The target was a MarR family transcriptional regulator.

Target sequence: MSRTPARLDTCNAFALRQATRHVSQLYEQHLAKAGLTGNQFSILGHLVTNGDLTMAQLAELLVMDRTTLVRALGPMKRDGLVVHRPREKGTRQLLLGLSDAGKARFQQALPHWAAAQAAFEARIGADAALAMRRQLLALTDSV

Starting minibinder sequence: DEKLWEKYKKKMVKTKTSEEFFSAFAKLYREIAAKGGSSPPEKAKLGKFFLETAELRRKRLRAQ

Computed backbone of the complex, before any changes:
């Protein structure tokens, strides 16, 4: 048997990157059953819970630069899941919102997302999952 | 069980963040699944419930 290669255990960025890859595989497996990626589910979810948003608002909520968000939205616009709407009738300011198709796709995806949540929490425990999520979300807050 | 759904509707409408909203929904899903309620009609009800509850929450937040 060859020696097992060592991991860089002390690097916080490496730990986050590896955790993201591992956890993302679980969620992508579930969300694919509704034809969504994790990013697409997150975009739809923010629009459902917040209503229509400007690009700047959505980018801030996702912790995503504008260029990355525009690229993520391209397929969703082509598939008719999201649309632009005027903020007020007759105004030039546009908001991004869900189409009826987008709402339907999100409805289909929700039980699969919830199953992924349950599977993750079955592995590490619900209390540990909550604590970890709260710490990770706090990392994106300004200090 | 209508009591369970109403309990979670009230809880979810009062959440401050989307994280709390989704977390409460995930707990509802787990309680329904534990009772053997993961059939396709029940999954469709979950999706509709989420959207309707999210709309109620947005309405509450606008009124503040």

All structures and effects on binding reported here came from computational prediction, not from laboratory measurement.

The first mutant carried F22L, in binder helix 2, where Phe22 had packed against target Phe41, Gly45, Thr49, Phe106 and Trp113. Introduced into this binder, F22L was a predicted setback for binding, and the starting design remained the baseline. Leu22 reached only Trp113, and binder Arg30 lost its packing on target Ala118. Leucine was probably too small to span this largely aromatic pocket.

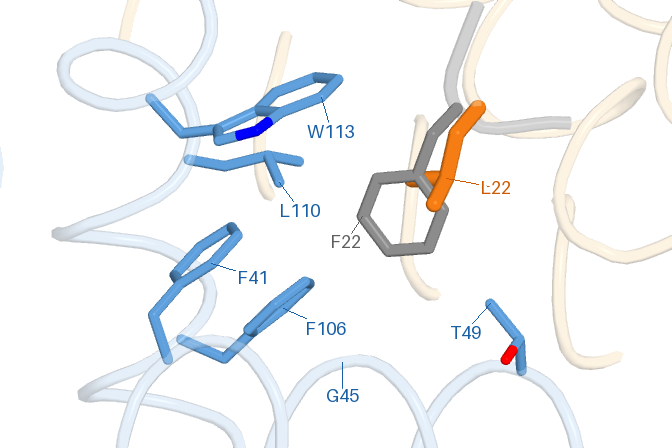
F22L, with the old side chain in gray, the new one in orange and target Phe41, Gly45, Thr49, Phe106, Leu110 and Trp113 in blue. Each close-up shows one of several predicted models, with close polar atoms joined by dashes; some don't hold up in repeat predictions, and the text doesn't count them.

E19D/R57H altered Glu19 in helix 2, which had packed on target Arg133 and Leu137 and formed salt bridges with Arg133 and Arg134, and Arg57 in helix 3, which had grazed target Thr49. When these mutations were made, predicted binding went down, and both were dropped. Asp19 retained only the Arg133 salt bridge, and His57 made no stable contact. Shorter reach at either position could have been responsible.

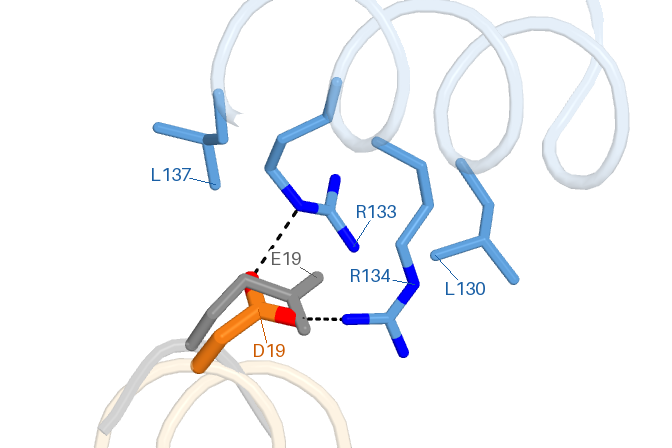
E19D beside target Leu130, Arg133, Arg134 and Leu137.

K35Q removed a positive charge from helix 2 at a position with no lasting target contact. The predicted hold on the target became tighter, and this mutant became the baseline. Gln35 also stayed clear of the target. Binder Arg57 gained a hydrogen bond to the backbone of target Thr49, while binder Phe25 and Tyr29 lost their packing on target Trp113 and Pro111, respectively. Any benefit was presumably indirect.

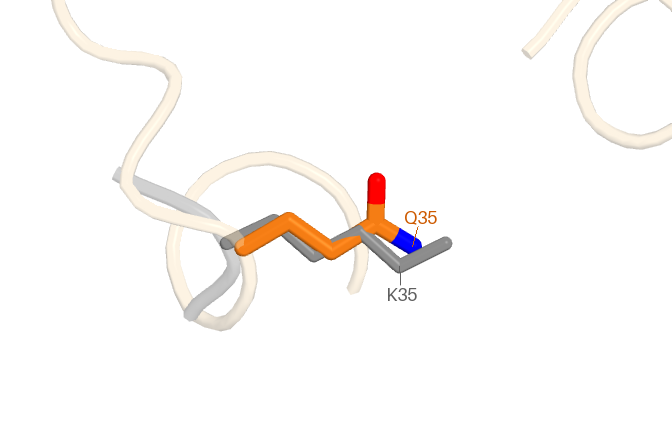
K35Q, with no target residue close enough to be drawn.

F22V/R30F/F50Y changed the pocket residue Phe22, Arg30, which had paired with target Glu121, and Phe50 in helix 3, which had packed on target Val48, Thr49, Phe106 and Leu110. The combination was a large setback for predicted binding and was discarded. No reliable binding pose emerged. A smaller pocket residue, a lost charge pair and a hydroxyl in a nonpolar patch were all plausible causes.

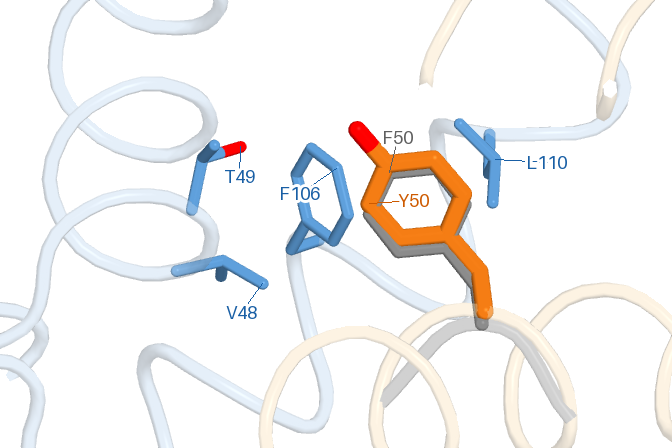
F50Y beside target Val48, Thr49, Phe106 and Leu110.

L51N/R57L replaced two helix 3 residues: Leu51, which had rested on target Val48, Phe106 and Gln107, and Arg57, with its hydrogen bond to the target backbone. Predicted binding fell sharply, and the baseline was kept. The binder could not be placed with confidence. Asparagine may have suited the hydrophobic surface poorly, and a leucine side chain cannot donate a hydrogen bond, but these effects were not separated.

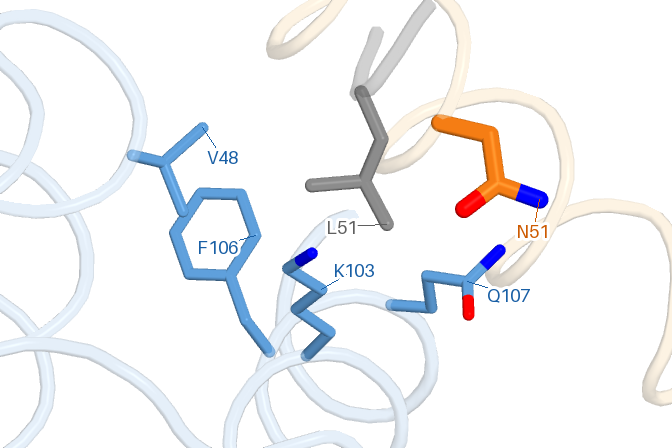
L51N, laid onto the earlier design's pose, beside target Val48, Lys103, Phe106 and Gln107.

In F21H/R58I, the original Phe21 had packed on target Thr49, and Arg58 had hydrogen-bonded to the backbone of target Val48 while lying against Thr49 and Asn50. The modelled hold was much looser, and neither mutation was retained. The pose was too uncertain to assign contacts. Greater polarity at position 21 or loss of the arginine's hydrogen bond might have loosened the grip around target Thr49.

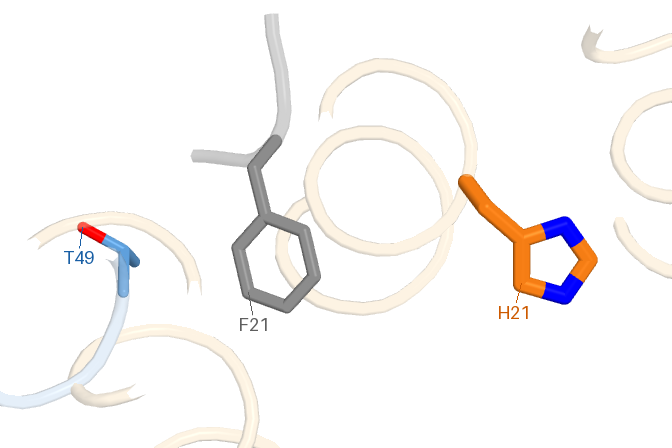
F21H, laid onto the earlier design's pose, beside target Thr49.

L51E/A54S changed Leu51 and Ala54, neighbors on helix 3 that had both packed on target Val48. In this binder, the pair was a major predicted setback and was rejected. No dependable pose was obtained. Both mutations put polar groups against a nonpolar side chain, where the cost of shedding water would probably go uncompensated.

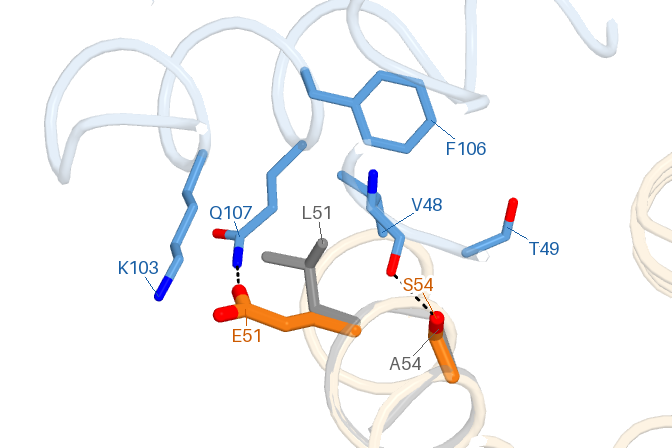
L51E and A54S beside target Val48, Thr49, Lys103, Phe106 and Gln107.

F25L/K48R replaced Phe25 in helix 2, which had packed on target Leu110, and Lys48 in helix 3, which had only brushed target Gln107. With these mutations, predicted binding dropped steeply, leaving the baseline unchanged. Leu25 contacted target Leu110 and Trp113, Arg48 packed on Gln107, and binder Leu46 reached Pro111. However, binder Ser18 lost its hydrogen bond to target Thr49, and binder Phe22 drew away from Phe41 and Gly45. The new contacts apparently did not make up for a less well seated Phe22.

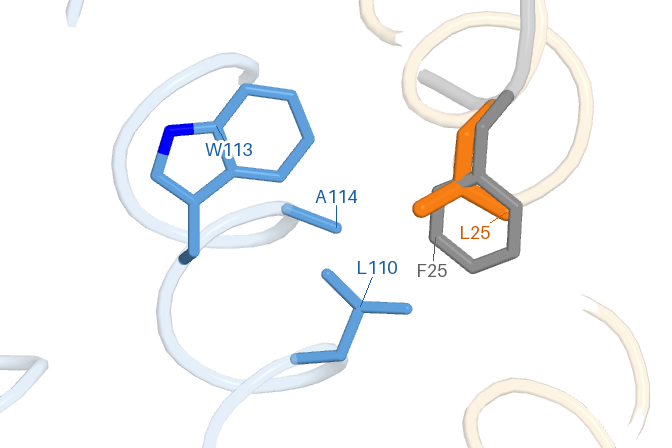
F25L beside target Leu110, Trp113 and Ala114.

E19D was next tested alone. In this baseline, Glu19 had packed on target Arg133 and Leu137 and formed a salt bridge with Arg133. The predicted effect was a looser hold, and the mutant was set aside. Asp19 kept Arg133 but lost Leu137. Binder Phe25 and Tyr29 regained target Trp113 and Pro111, whereas binder Ala54 left target Val48 and binder Arg57 lost its backbone hydrogen bond. In this background, the shorter side chain may have shifted the binder at the expense of helix 3.

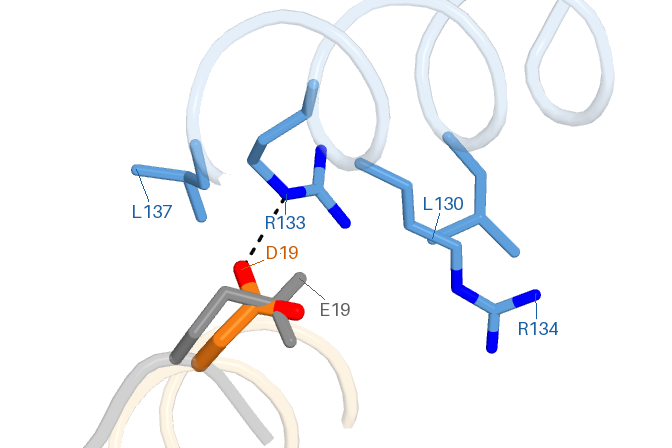
E19D beside target Leu130, Arg133, Arg134 and Leu137.

P41E/G47A affected helix 3, where Pro41 had made no persistent target contact and Gly47 had lain marginally against target Gln107 and Leu110. Introduced together, the mutations improved predicted binding and defined a new baseline. Glu41 remained off the interface, Ala47 packed on target Gln107, and binder Tyr29 recovered target Pro111. Alanine may have filled a small gap and stabilized the helix relative to glycine, although a contribution from Glu41 could not be excluded.

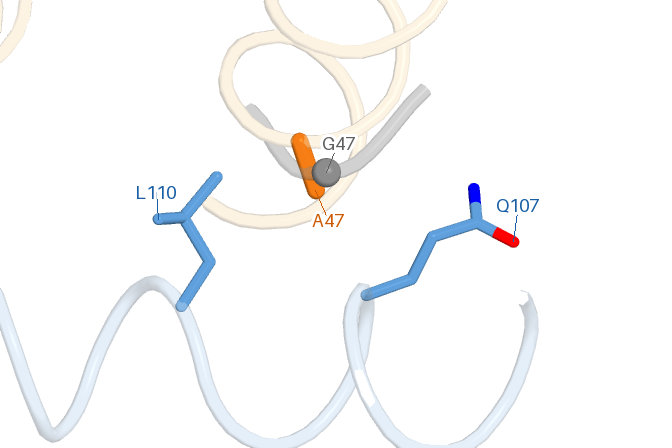
G47A beside target Gln107 and Leu110.

R62A truncated an arginine near the end of helix 3 that had not engaged the target. When it was made, predicted binding stayed about the same, and the baseline was retained. Ala62 likewise made no steady contact, consistent with a position outside the binding surface.

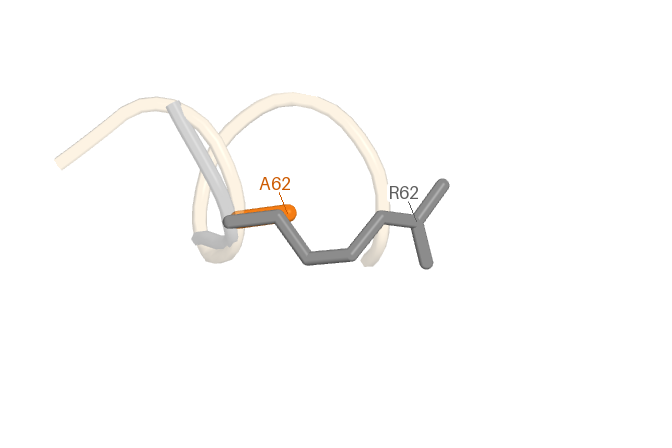
R62A, with no target residue near enough to be shown.

F22I/R30E replaced Phe22, then in contact with target Phe41, Gly45, Phe106 and Trp113, and reversed the charge of Arg30, the partner of target Glu121. The computed hold became far looser, and the pair was discarded. No credible pose was found. Isoleucine probably underfilled the pocket, and Glu30 would be expected to repel target Glu121; either could have contributed.

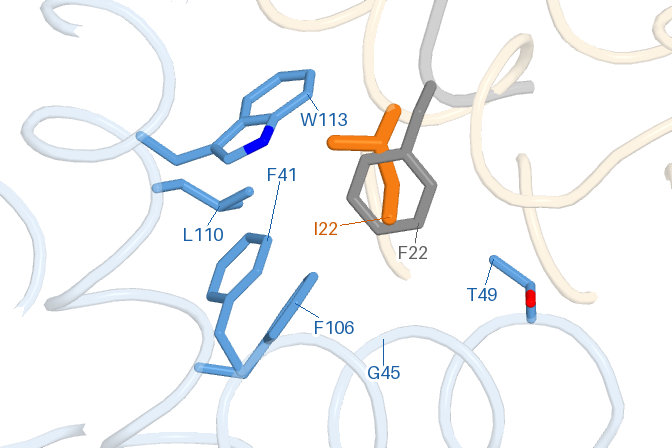
F22I beside target Phe41, Gly45, Thr49, Phe106, Leu110 and Trp113.

F22V changed the same pocket residue with no accompanying mutation. It was a severe setback for predicted binding and was not kept. Val22 only skimmed target Trp113. Binder Ser18 lost its hydrogen bonds to target His46 and Thr49, and binder Glu19 left Leu137. New contacts from binder Glu19, Ala47 and Arg58 to target Arg134, Leu110 and Gly51, respectively, did not compensate. Together with F22L, this suggested that the pocket needed the bulk and flat face of an aromatic ring.

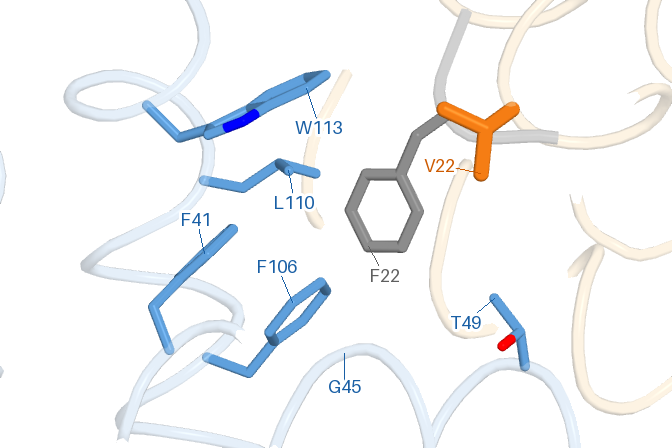
F22V beside target Phe41, Gly45, Thr49, Phe106, Leu110 and Trp113.

A47R placed a long, charged side chain where Ala47 had packed on target Gln107. Predicted binding went down markedly, and alanine was retained. Arg47 contacted target Gln107 and Pro111, and binder Arg57 and Arg58 gained contacts with target Asn50 and Gly51. Binder Lys43, Phe50 and Leu51, however, lost their packing on target Pro111, Thr49 and Val48, respectively. The arginine probably displaced helix 3 from a site with room for only a small residue.

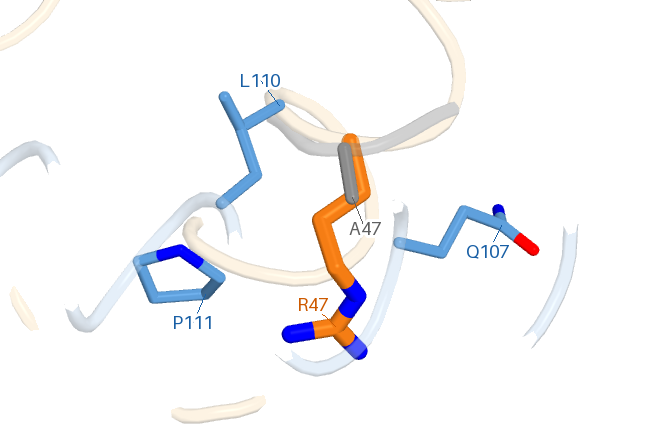
A47R beside target Gln107, Leu110 and Pro111.

Y29E exchanged a helix 2 tyrosine that had covered target Pro111 and Ala114 for an acidic residue. The predicted hold was looser, so the baseline stood. Glu29 made only glancing contact with target Ala114. Binder Ala26, Lys43 and Arg58 lost target Trp113, Pro111 and Thr49, respectively, although binder Arg57 and Arg58 again reached Asn50 and Gly51. A carboxylate was probably a poor substitute for a ring on this nonpolar patch.

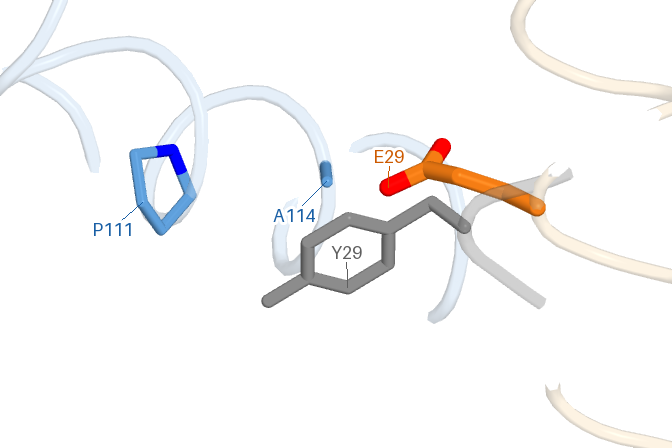
Y29E beside target Pro111 and Ala114.

E19D/F21M/Y29W altered three helix 2 residues. In this baseline, Glu19 had packed on target Leu137, Phe21 on Thr49, and Tyr29 on Pro111 and Ala114. The combination was a predicted improvement for binding and became the baseline. Each new residue kept its predecessor's partners, while binder Phe22, Ala47 and Arg58 added target Leu110, Pro111 and Gly51, respectively. The broader tryptophan ring may have covered its patch better, but no mutation could be credited individually. Because E19D alone had been unfavorable earlier, its effect was either offset here or dependent on context.

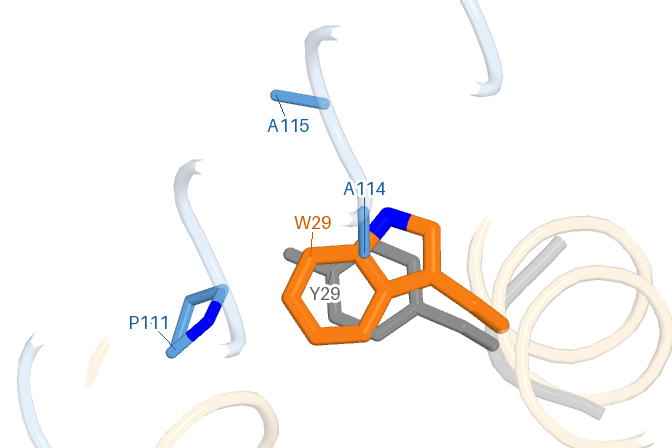
Y29W beside target Pro111, Ala114 and Ala115.

K14M/S38L introduced hydrophobic residues in helix 1 and in the loop between helices 2 and 3, where neither Lys14 nor Ser38 had steadily touched the target. Predicted binding went up, and both mutations were carried forward. Met14 and Leu38 also remained away from the target, so contacts did not explain the gain.

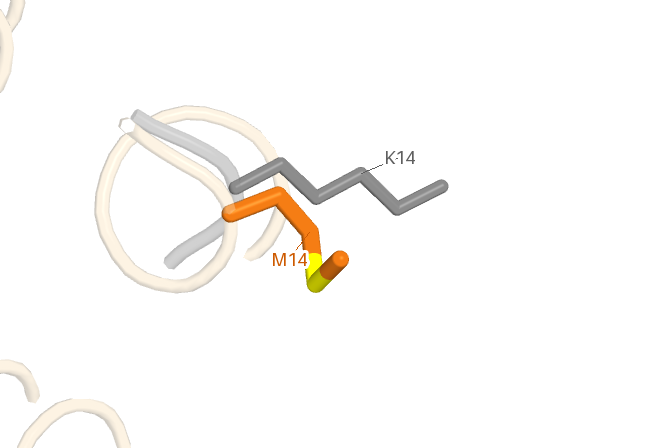
K14M, with no target residue within drawing range.

K48R was then examined by itself, at the lysine that had brushed target Gln107. The modelled hold was neither appreciably tighter nor looser, and lysine was kept. Arg48 made the same marginal contact. This tolerance pointed to F25L as the likelier cause of the loss with F25L/K48R, although the backgrounds differed.

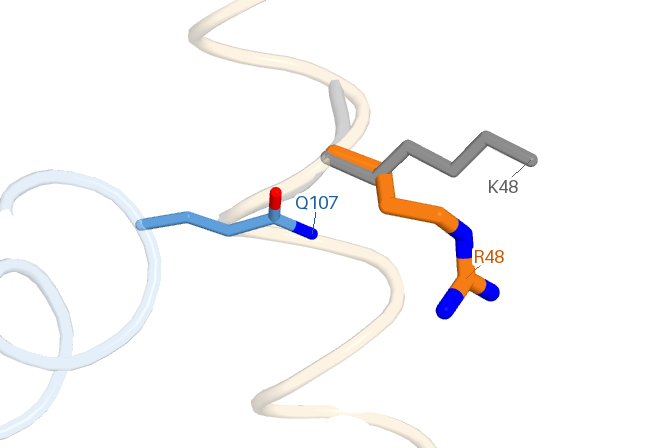
K48R beside target Gln107.

L51M/R57E/L61T changed three helix 3 residues. Leu51 had packed on target Val48, Phe106 and Gln107, Arg57 had hydrogen-bonded to target Asn50 and the Thr49 backbone, and Leu61 had lightly touched Thr49 and Asn50. The mutant was a large predicted setback and was rejected. No pose could be assigned with confidence. Glutamate cannot replace arginine as a donor to a backbone carbonyl, which made R57E a plausible cause, but it was not tested alone.

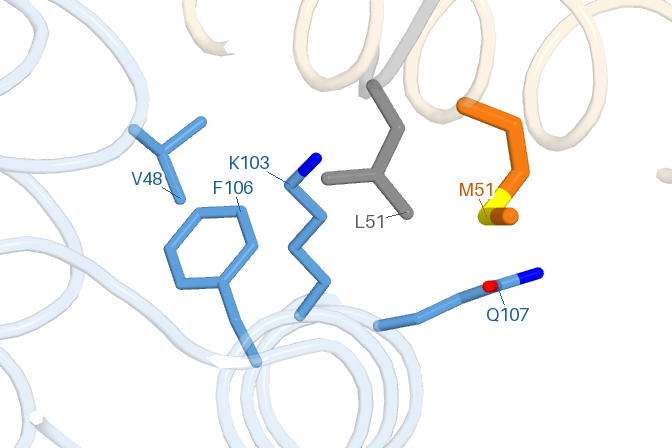
L51M, laid onto the earlier design's pose, beside target Val48, Lys103, Phe106 and Gln107.

The best design overall carried K14M/E19D/F21M/Y29W/K35Q/S38L/P41E/G47A. Its interface was modelled with confidence, and its predicted binding was far better than that of the starting design.

Final sequence: DEKLWEKYKKKMVMTKTSDEMFSAFAKLWREIAAQGGLSPEEKAKLAKFFLETAELRRKRLRAQ

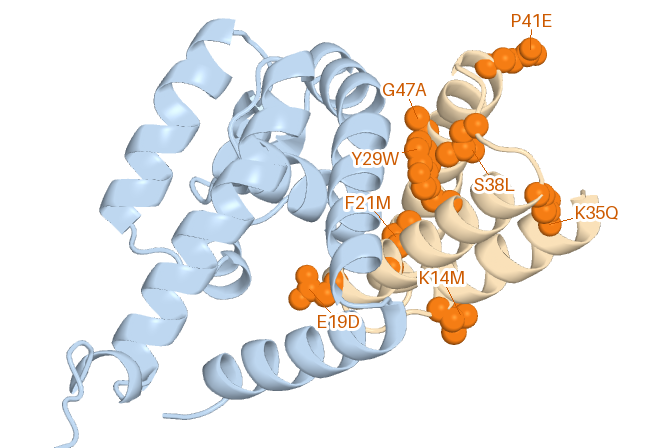
The final complex, with the target in pale blue, the binder in pale orange and side chains that differ from the start as orange spheres.

Overall, the predictions favored a hydrophobic interface carried by binder helices 2 and 3. The clearest preference was for phenylalanine at binder position 22, in the pocket formed by target Phe41, Gly45, Thr49, Phe106, Leu110 and Trp113. Binder Phe25, Phe50, Leu51 and Ala54 extended the nonpolar surface over target Leu110, Phe106 and Val48, although they were only mutated in combinations. A large aromatic residue suited binder position 29, over target Pro111 and Ala114, and a small one suited position 47, against Gln107.

Around this core, the best design retained polar contacts: binder Ser18 with target His46, Thr49 and Asn50, binder Ser23 with target Arg133, binder Arg30 with target Glu121, and binder Arg57 and Arg58 with the backbone of target Thr49 and Val48. Binder positions 48 and 62 tolerated the changes tried. The predictions argued against smaller aliphatic residues at position 22, a bulky charged residue at 47 and an acidic one at 29. Less directly, they disfavored polar substitutions at 50, 51 and 54 and loss of the arginines at 30, 57 and 58.